The target is a rhodanese domain-containing protein from Percomorphaceae.

Target sequence: YLNSILCLCHGLLCSKHQKSPRKGTKEISYEELKALVGKSPNLILIDVRSEEEVAKGHIPGSINIPLNTVEGALKMNPDEFKVRYGVTKPLLDAPELVFHCQIGKRGAMATTKAHQLGYVNARNYAGAYSEWSKKEGK

Starting minibinder sequence: SNEPRRRFLRRFQNVFRDVIRRIKRISVEDEDKIEELLSDEGLRRIIRRYFPGASERTVRVLIEGLKIMAKLYITNGISEEEIERHFDEVIAQ

Structure prediction before any mutation:
Amino acid sequence: YLNSILCLCHGLLCSKHQKSPRKGTKEISYEELKALVGKSPNLILIDVRSEEEVAKGHIPGSINIPLNTVEGALKMNPDEFKVRYGVTKPLLDAPELVFHCQIGKRGAMATTKAHQLGYVNARNYAGAYSEWSKKEGK
Amino acid sequence: SNEPRRRFLRRFQNVFRDVIRRIKRISVEDEDKIEELLSDEGLRRIIRRYFPGASERTVRVLIEGLKIMAKLYITNGISEEEIERHFDEVIAQ
């Protein structure tokens, strides 16, 4: 019986890769994100967790825009965005626009919203802060 | 015959449905509550309701399977309908 569970999980993981890209939900791996953090000036990493969650720890260089404000932030004119968040607003074709949250759900929602607003390269870091903190604490 | 295997897999499918139902009732702002639900202890409590005599080896494999499937669901990697279809396919084998 246990082999049937392993077969099910393997089949589901293979199905995800074969149907990629998913409309409205593109992903970036921990390994790819790790290579960009602190190294790519083009990385725009948006943490959509609450301010309270970010205060407990965050990915270096991330910008906190809570999920309930992210749509408004992406609709701001660039000057307002720069004043409010301290960085240049991402261009619609920004190649390294990444959203993340704690476990991946809010990040997927933010990525879908960004795609709807024309951010065609937006990706979700699905491993999210849960994965990041675990791997970085080693 | 495969009747005991099919019963086992349908019981596991019911555990997964219970987990998804619980996730749907948690606000997206409360991802810490989803994380606790999907912890080893959280999933063990749910599994025990459906598999009250299962060995630790069985419980461990069920936990790992649930974590994989729940992660795919919450990150929109695979739809709930696709997960159900894969269950039906594996059960039919």

All structures and binding outcomes described here come from computation, not from measurement.

The first candidate carries N76F, in a binder loop where Asn76 only grazes the target's Thr25 and Ala108. The mutation is predicted to be strongly deleterious, and no reliable complex is obtained. The site may lack room for an aromatic ring, although the sparse original contacts do not establish this.

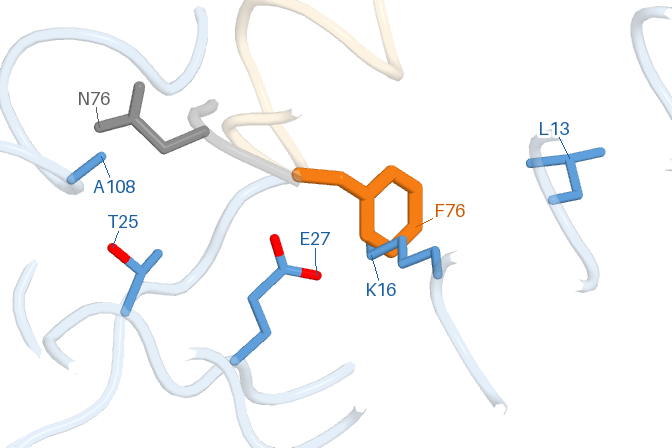
N76F near target Thr25 and Ala108, with the old side chain in gray, the new one in orange and target residues in blue. These views use one predicted model apiece and draw its polar contacts as dashes; the text counts only contacts that most of the models share.

E29L replaces a binder loop glutamate that forms a salt bridge with target Arg106. A strongly deleterious effect is predicted. Leu29 just brushes target Leu67, and while binder Val28 gains packing there, binder Glu31 loses its packing against target Gln102. A marginal hydrophobic contact probably cannot repay the lost charge pairing.

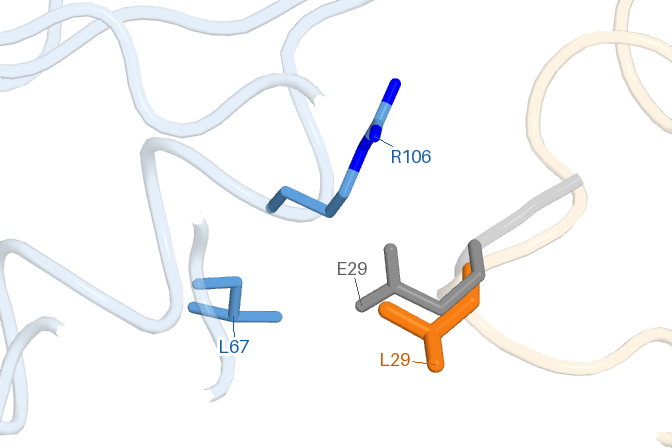
E29L with target Leu67 and Arg106.

E31Y/L72V alters two binder helices. Glu31, in helix 2, hydrogen-bonds to the backbone of target Gln102, Ile103, Lys105 and Arg106 and forms a salt bridge with Arg106. Leu72, in helix 4, lies against target Leu12, Leu13 and Lys16. The pair is predicted to be strongly deleterious, leaving no dependable binding geometry. Tyrosine cannot reproduce a carboxylate's interactions and valine has less reach than leucine, so either could contribute.

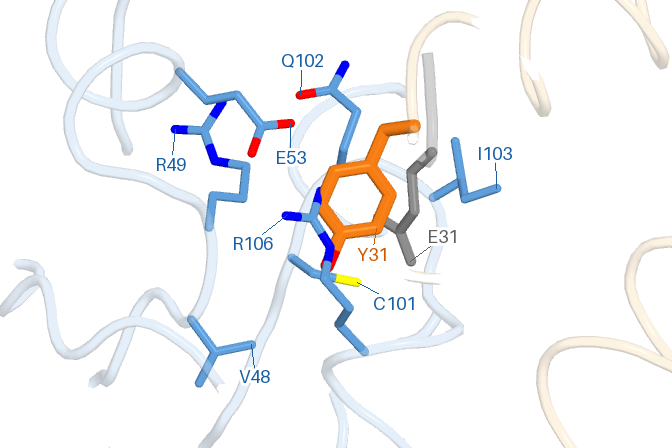
E31Y beside target Cys101, Gln102, Ile103 and Arg106.

In F8I/E82D, the binder's helix 1 loses a phenylalanine that rests on target Tyr1 and Ile5, and helix 5 loses a glutamate paired with target Lys19. This combination is predicted to be beneficial and becomes the best design so far. Ile8 packs against target Leu2 and Ile5, and Asp82 pairs with target Arg22. Binder Leu9, Phe12 and Val61 gain contacts along the target's N-terminal helix, while Arg5, Arg57 and Leu62 give some up. The helices may fit together better, but the gain cannot be assigned to either mutation alone.

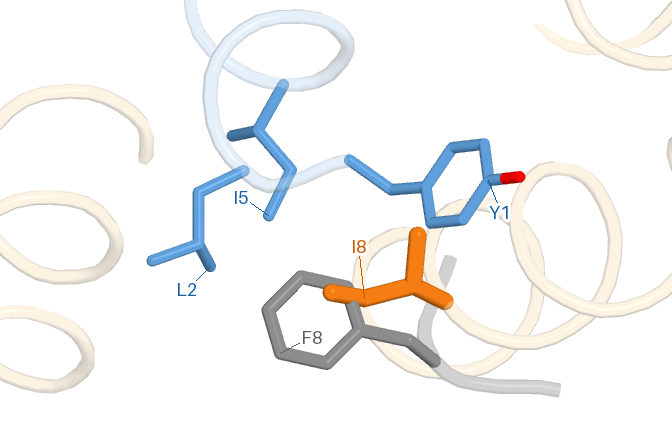
F8I with target Tyr1, Leu2 and Ile5.

On this new background, E31K reverses the charge of the binder residue that engages the target backbone from Gln102 to Arg106. The change is predicted to be strongly deleterious, and the binder cannot be placed with confidence. Backbone NH groups and a nearby arginine would suit an anion, whereas lysine cannot accept their hydrogen bonds and is likely to be repelled.

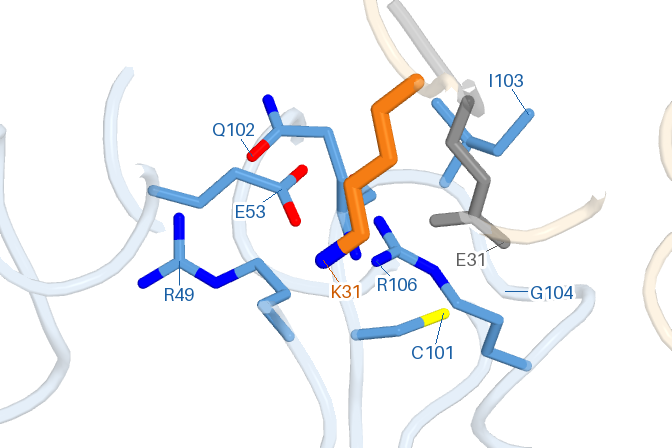
E31K with target Cys101, Gln102, Ile103, Gly104 and Arg106.

The next candidate is K71P/H86G. Binder Lys71, in helix 4, hydrogen-bonds to the backbone of target Ile103 and Ala126. Binder His86, in helix 5, contacts target Leu8 and Leu12 and bonds to the Leu8 backbone. Together the mutations are predicted to be strongly deleterious, with no credible complex emerging. Both remove a hydrogen-bonding side chain, and both proline and glycine tend to destabilize helices.

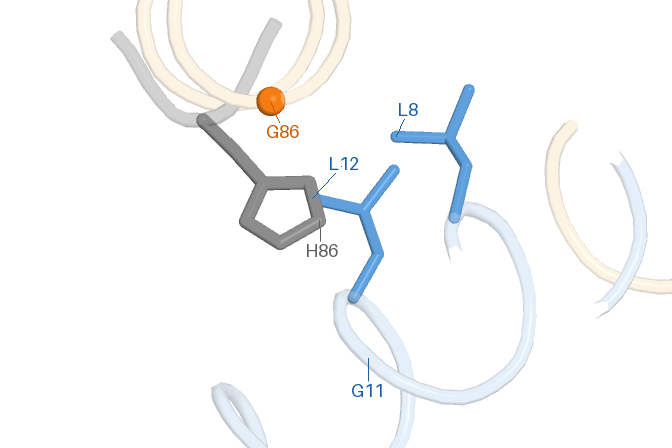
H86G with target Leu8, Gly11 and Leu12.

M69I/H86W changes the same histidine along with binder Met69, which extends from helix 4 to target Leu8, Cys9 and Leu12. The predicted effect is deleterious. Ile69 retains only Cys9, while Trp86 covers Leu8, Cys9 and Leu12 but lacks the backbone hydrogen bond. Binder Ile8 and Leu9 also lose contact with target Ile5. The larger ring apparently does not offset these losses.

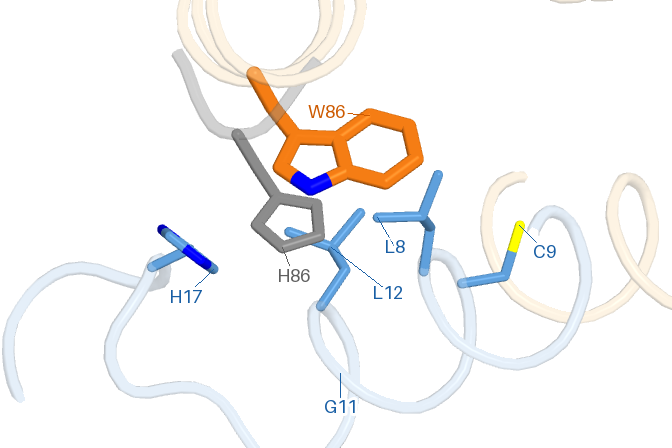
H86W with target Leu8, Cys9 and Leu12.

E35R/V90A involves binder Glu35, which lies against target Ile103 and hydrogen-bonds to Ser130, and binder Val90, which touches target Leu8 from helix 5. This candidate is predicted to be strongly deleterious and yields no trustworthy arrangement of the two chains. Arginine may be poorly suited to replace a hydrogen-bond acceptor, and alanine offers Leu8 less surface, but their effects are not separated.

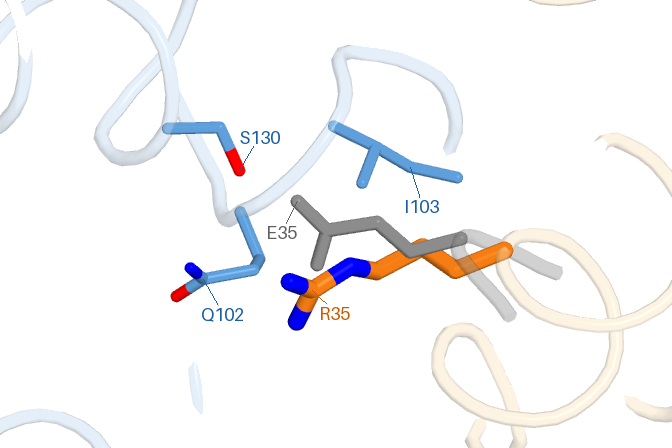
E35R with target Gln102, Ile103 and Ser130.

L9I/F12M modifies binder helix 1, where Leu9 meets target Ser4 and Ile5, and Phe12 meets target Ile5 and Cys9. The two mutations are jointly predicted to be deleterious. Ile9 keeps only Ser4, and Met12 trades Cys9 for Leu8. Binder helix 4 also loses contacts with target Leu6, Cys9 and His10 while regaining others with Leu2 and Ile5. Side-chain shape thus seems to matter even when hydrophobicity is preserved.

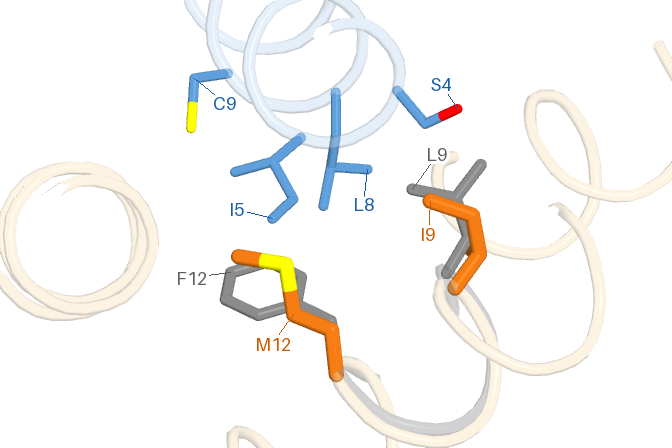
L9I/F12M with target Ser4, Ile5, Leu8 and Cys9.

N76H returns to binder Asn76, which in the best design so far forms a backbone-to-backbone hydrogen bond with target Thr25. Histidine is predicted to be deleterious here. It only skims target Thr25 and Ala108, and the bond is gone. Because that bond involves no side-chain atoms, the substitution probably acts by shifting the loop.

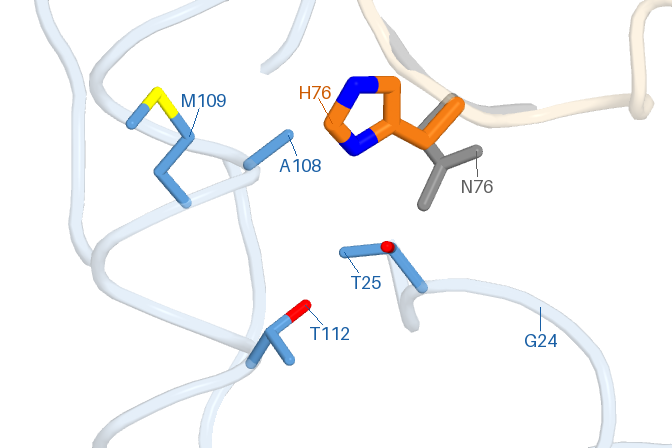
N76H with target Gly24, Thr25 and Ala108.

L9V/N76D shortens the binder leucine that touches target Ser4 and Ile5 and puts a charge on the residue bonded to target Thr25. The prediction for this pair is deleterious. Val9 scarcely reaches target Ser4 and Leu8, and Asp76 sits loosely near target Gly24, Thr25, Ala108 and Thr112 without the backbone bond. Asparagine may position the loop better than even a similarly sized acid, although lost packing at position 9 could also explain the result.

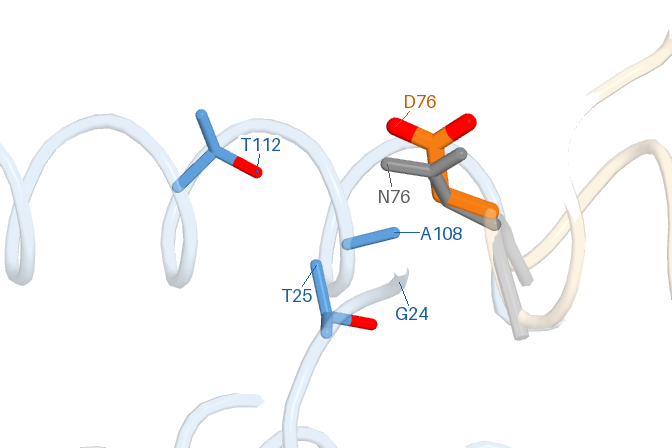
N76D with target Gly24, Thr25, Ala108 and Thr112.

E31N substitutes a shorter, neutral amide for the binder carboxylate held by target Arg106 and the adjoining backbone. It is predicted to be strongly deleterious, and the binding mode becomes uncertain. Taken with the tyrosine and lysine candidates, this suggests that polarity is insufficient and that the site needs glutamate's charge, its reach or both.

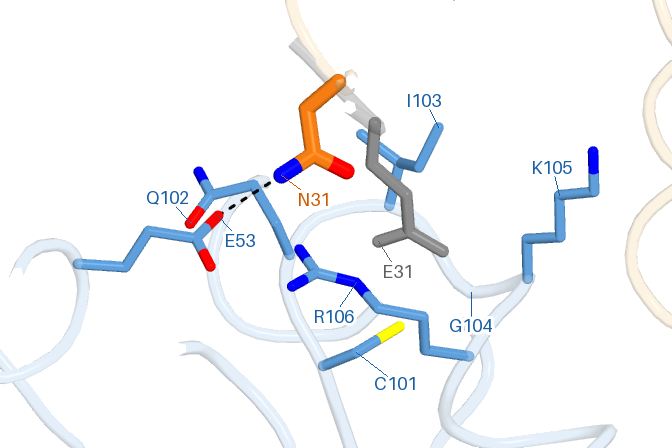
E31N with target Gln102, Ile103, Lys105 and Arg106.

I34P affects a residue of binder helix 2 that packs against target Ile103. Proline is predicted to be strongly deleterious, and no well-defined complex results. Besides removing a hydrophobic contact, it probably distorts the helix that presents binder Glu31 and Glu35.

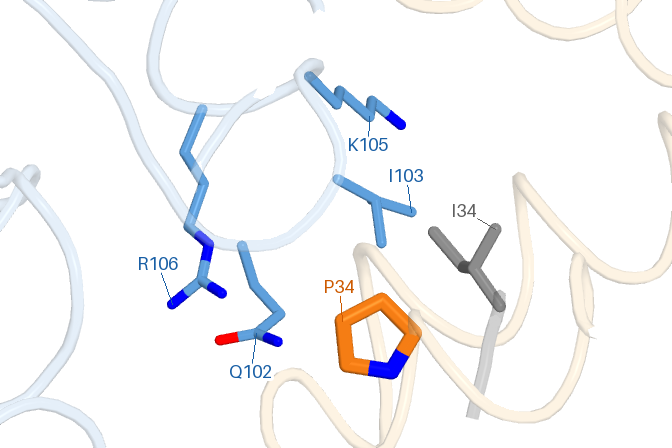
I34P with target Gln102, Ile103, Lys105 and Arg106.

F87E exchanges a ring in binder helix 5, which rests on target Leu8, for a carboxylate. The predicted outcome is strongly deleterious. Glu87 hardly contacts Leu8, and binder Met69 loses that residue too, although binder Phe12 now reaches it. An unpaired charge is likely to be costly on this hydrophobic surface.

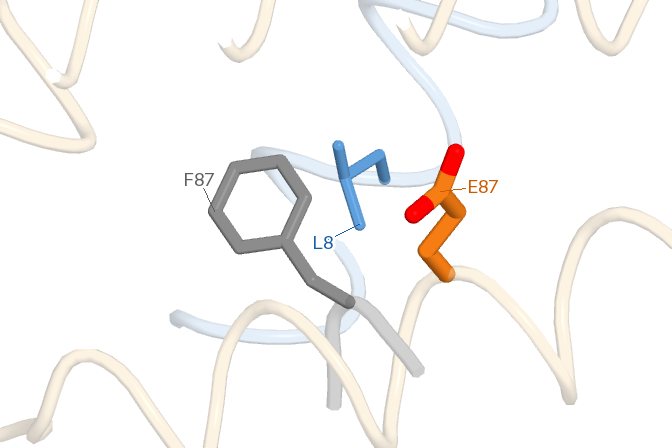
F87E with target Leu8.

R5S/M69V shortens binder Arg5, which lies on target Tyr1, and binder Met69, which spans target Leu8, Cys9 and Leu12. This candidate is predicted to be deleterious. Ser5 makes only glancing contact with Tyr1 and Ser4, and Val69 keeps Cys9 and Leu12 but misses Leu8. Both branched replacements of Met69 lose Leu8, suggesting a need for methionine's length, though neither is tested alone.

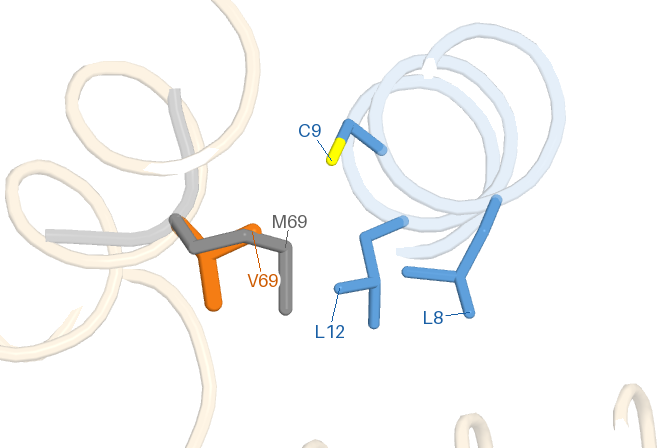
M69V with target Leu8, Cys9 and Leu12.

G77A adds a methyl group in a binder loop where glycine barely reaches target Lys16, Lys23, Gly24 and Glu27. The mutation is predicted to be beneficial and is carried forward with F8I/E82D. Ala77 packs against target Lys16, and binder Asn76 gains a further hydrogen bond to target Thr25. The methyl group plausibly fills a small gap and steadies the loop.

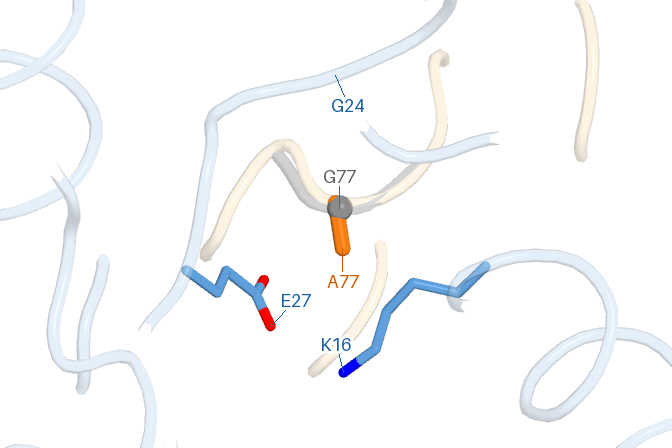
G77A with target Lys16, Gly24 and Glu27.

I23W enlarges a residue of binder helix 1 that only grazes target Lys105. Tryptophan is predicted to be strongly deleterious. Trp23 packs against Lys105 and hydrogen-bonds to it through the backbone, and binder Ile26 and Ile34 also gain contacts there. However, binder Glu31 loses its packing on target Cys101 and its bond to the Lys105 backbone, and binder Glu35 releases target Ser130. The bulky ring probably displaces interactions worth more than those it adds.

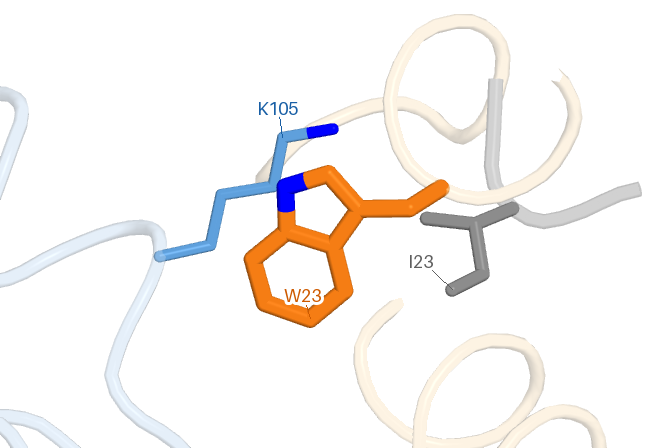
I23W with target Lys105.

The best design overall carries F8I/G77A/E82D. It is predicted to bind better than the starting design, and its interface is modelled with confidence.

Final sequence: SNEPRRRILRRFQNVFRDVIRRIKRISVEDEDKIEELLSDEGLRRIIRRYFPGASERTVRVLIEGLKIMAKLYITNAISEEDIERHFDEVIAQ

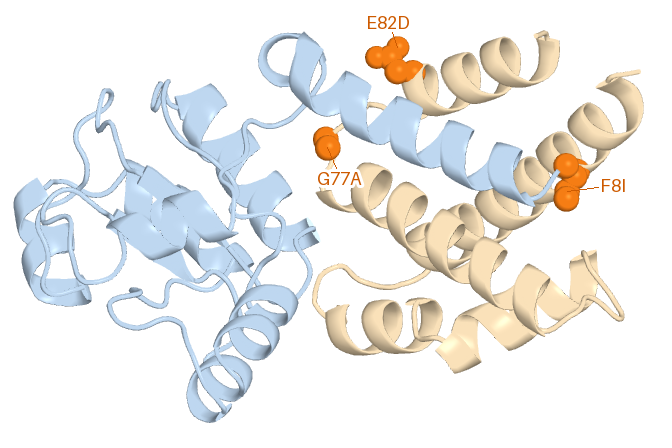
The final complex, with the target in pale blue, the binder in pale orange and the mutated side chains as orange spheres.

The predictions favor a binder that engages two regions of this target. At the target segment from Cys101 to Arg106, the best-supported requirement is glutamate at binder position 31, accepting backbone hydrogen bonds and pairing with Arg106. Binder Ile34, Glu35 and Lys71 surround it with packing and further hydrogen bonds. Glutamate is also preferred to leucine at position 29, although its salt bridge is absent from the final model.

The target's N-terminal helix calls for well-fitted, largely hydrophobic side chains, supplied by binder Ile8, Leu9, Phe12, Val61, Ile68, Met69, Leu72, Phe87 and Val90, with His86 adding a bond to the target backbone. In the binder loop beside target Lys16 and Thr25, the predictions favor Asn76 followed by alanine. They disfavor proline in the interface helices, charge at position 87, shorter side chains against the target helix, and bulk at positions 23 and 76, especially where new contacts come at the expense of the hydrogen bonds around Glu31.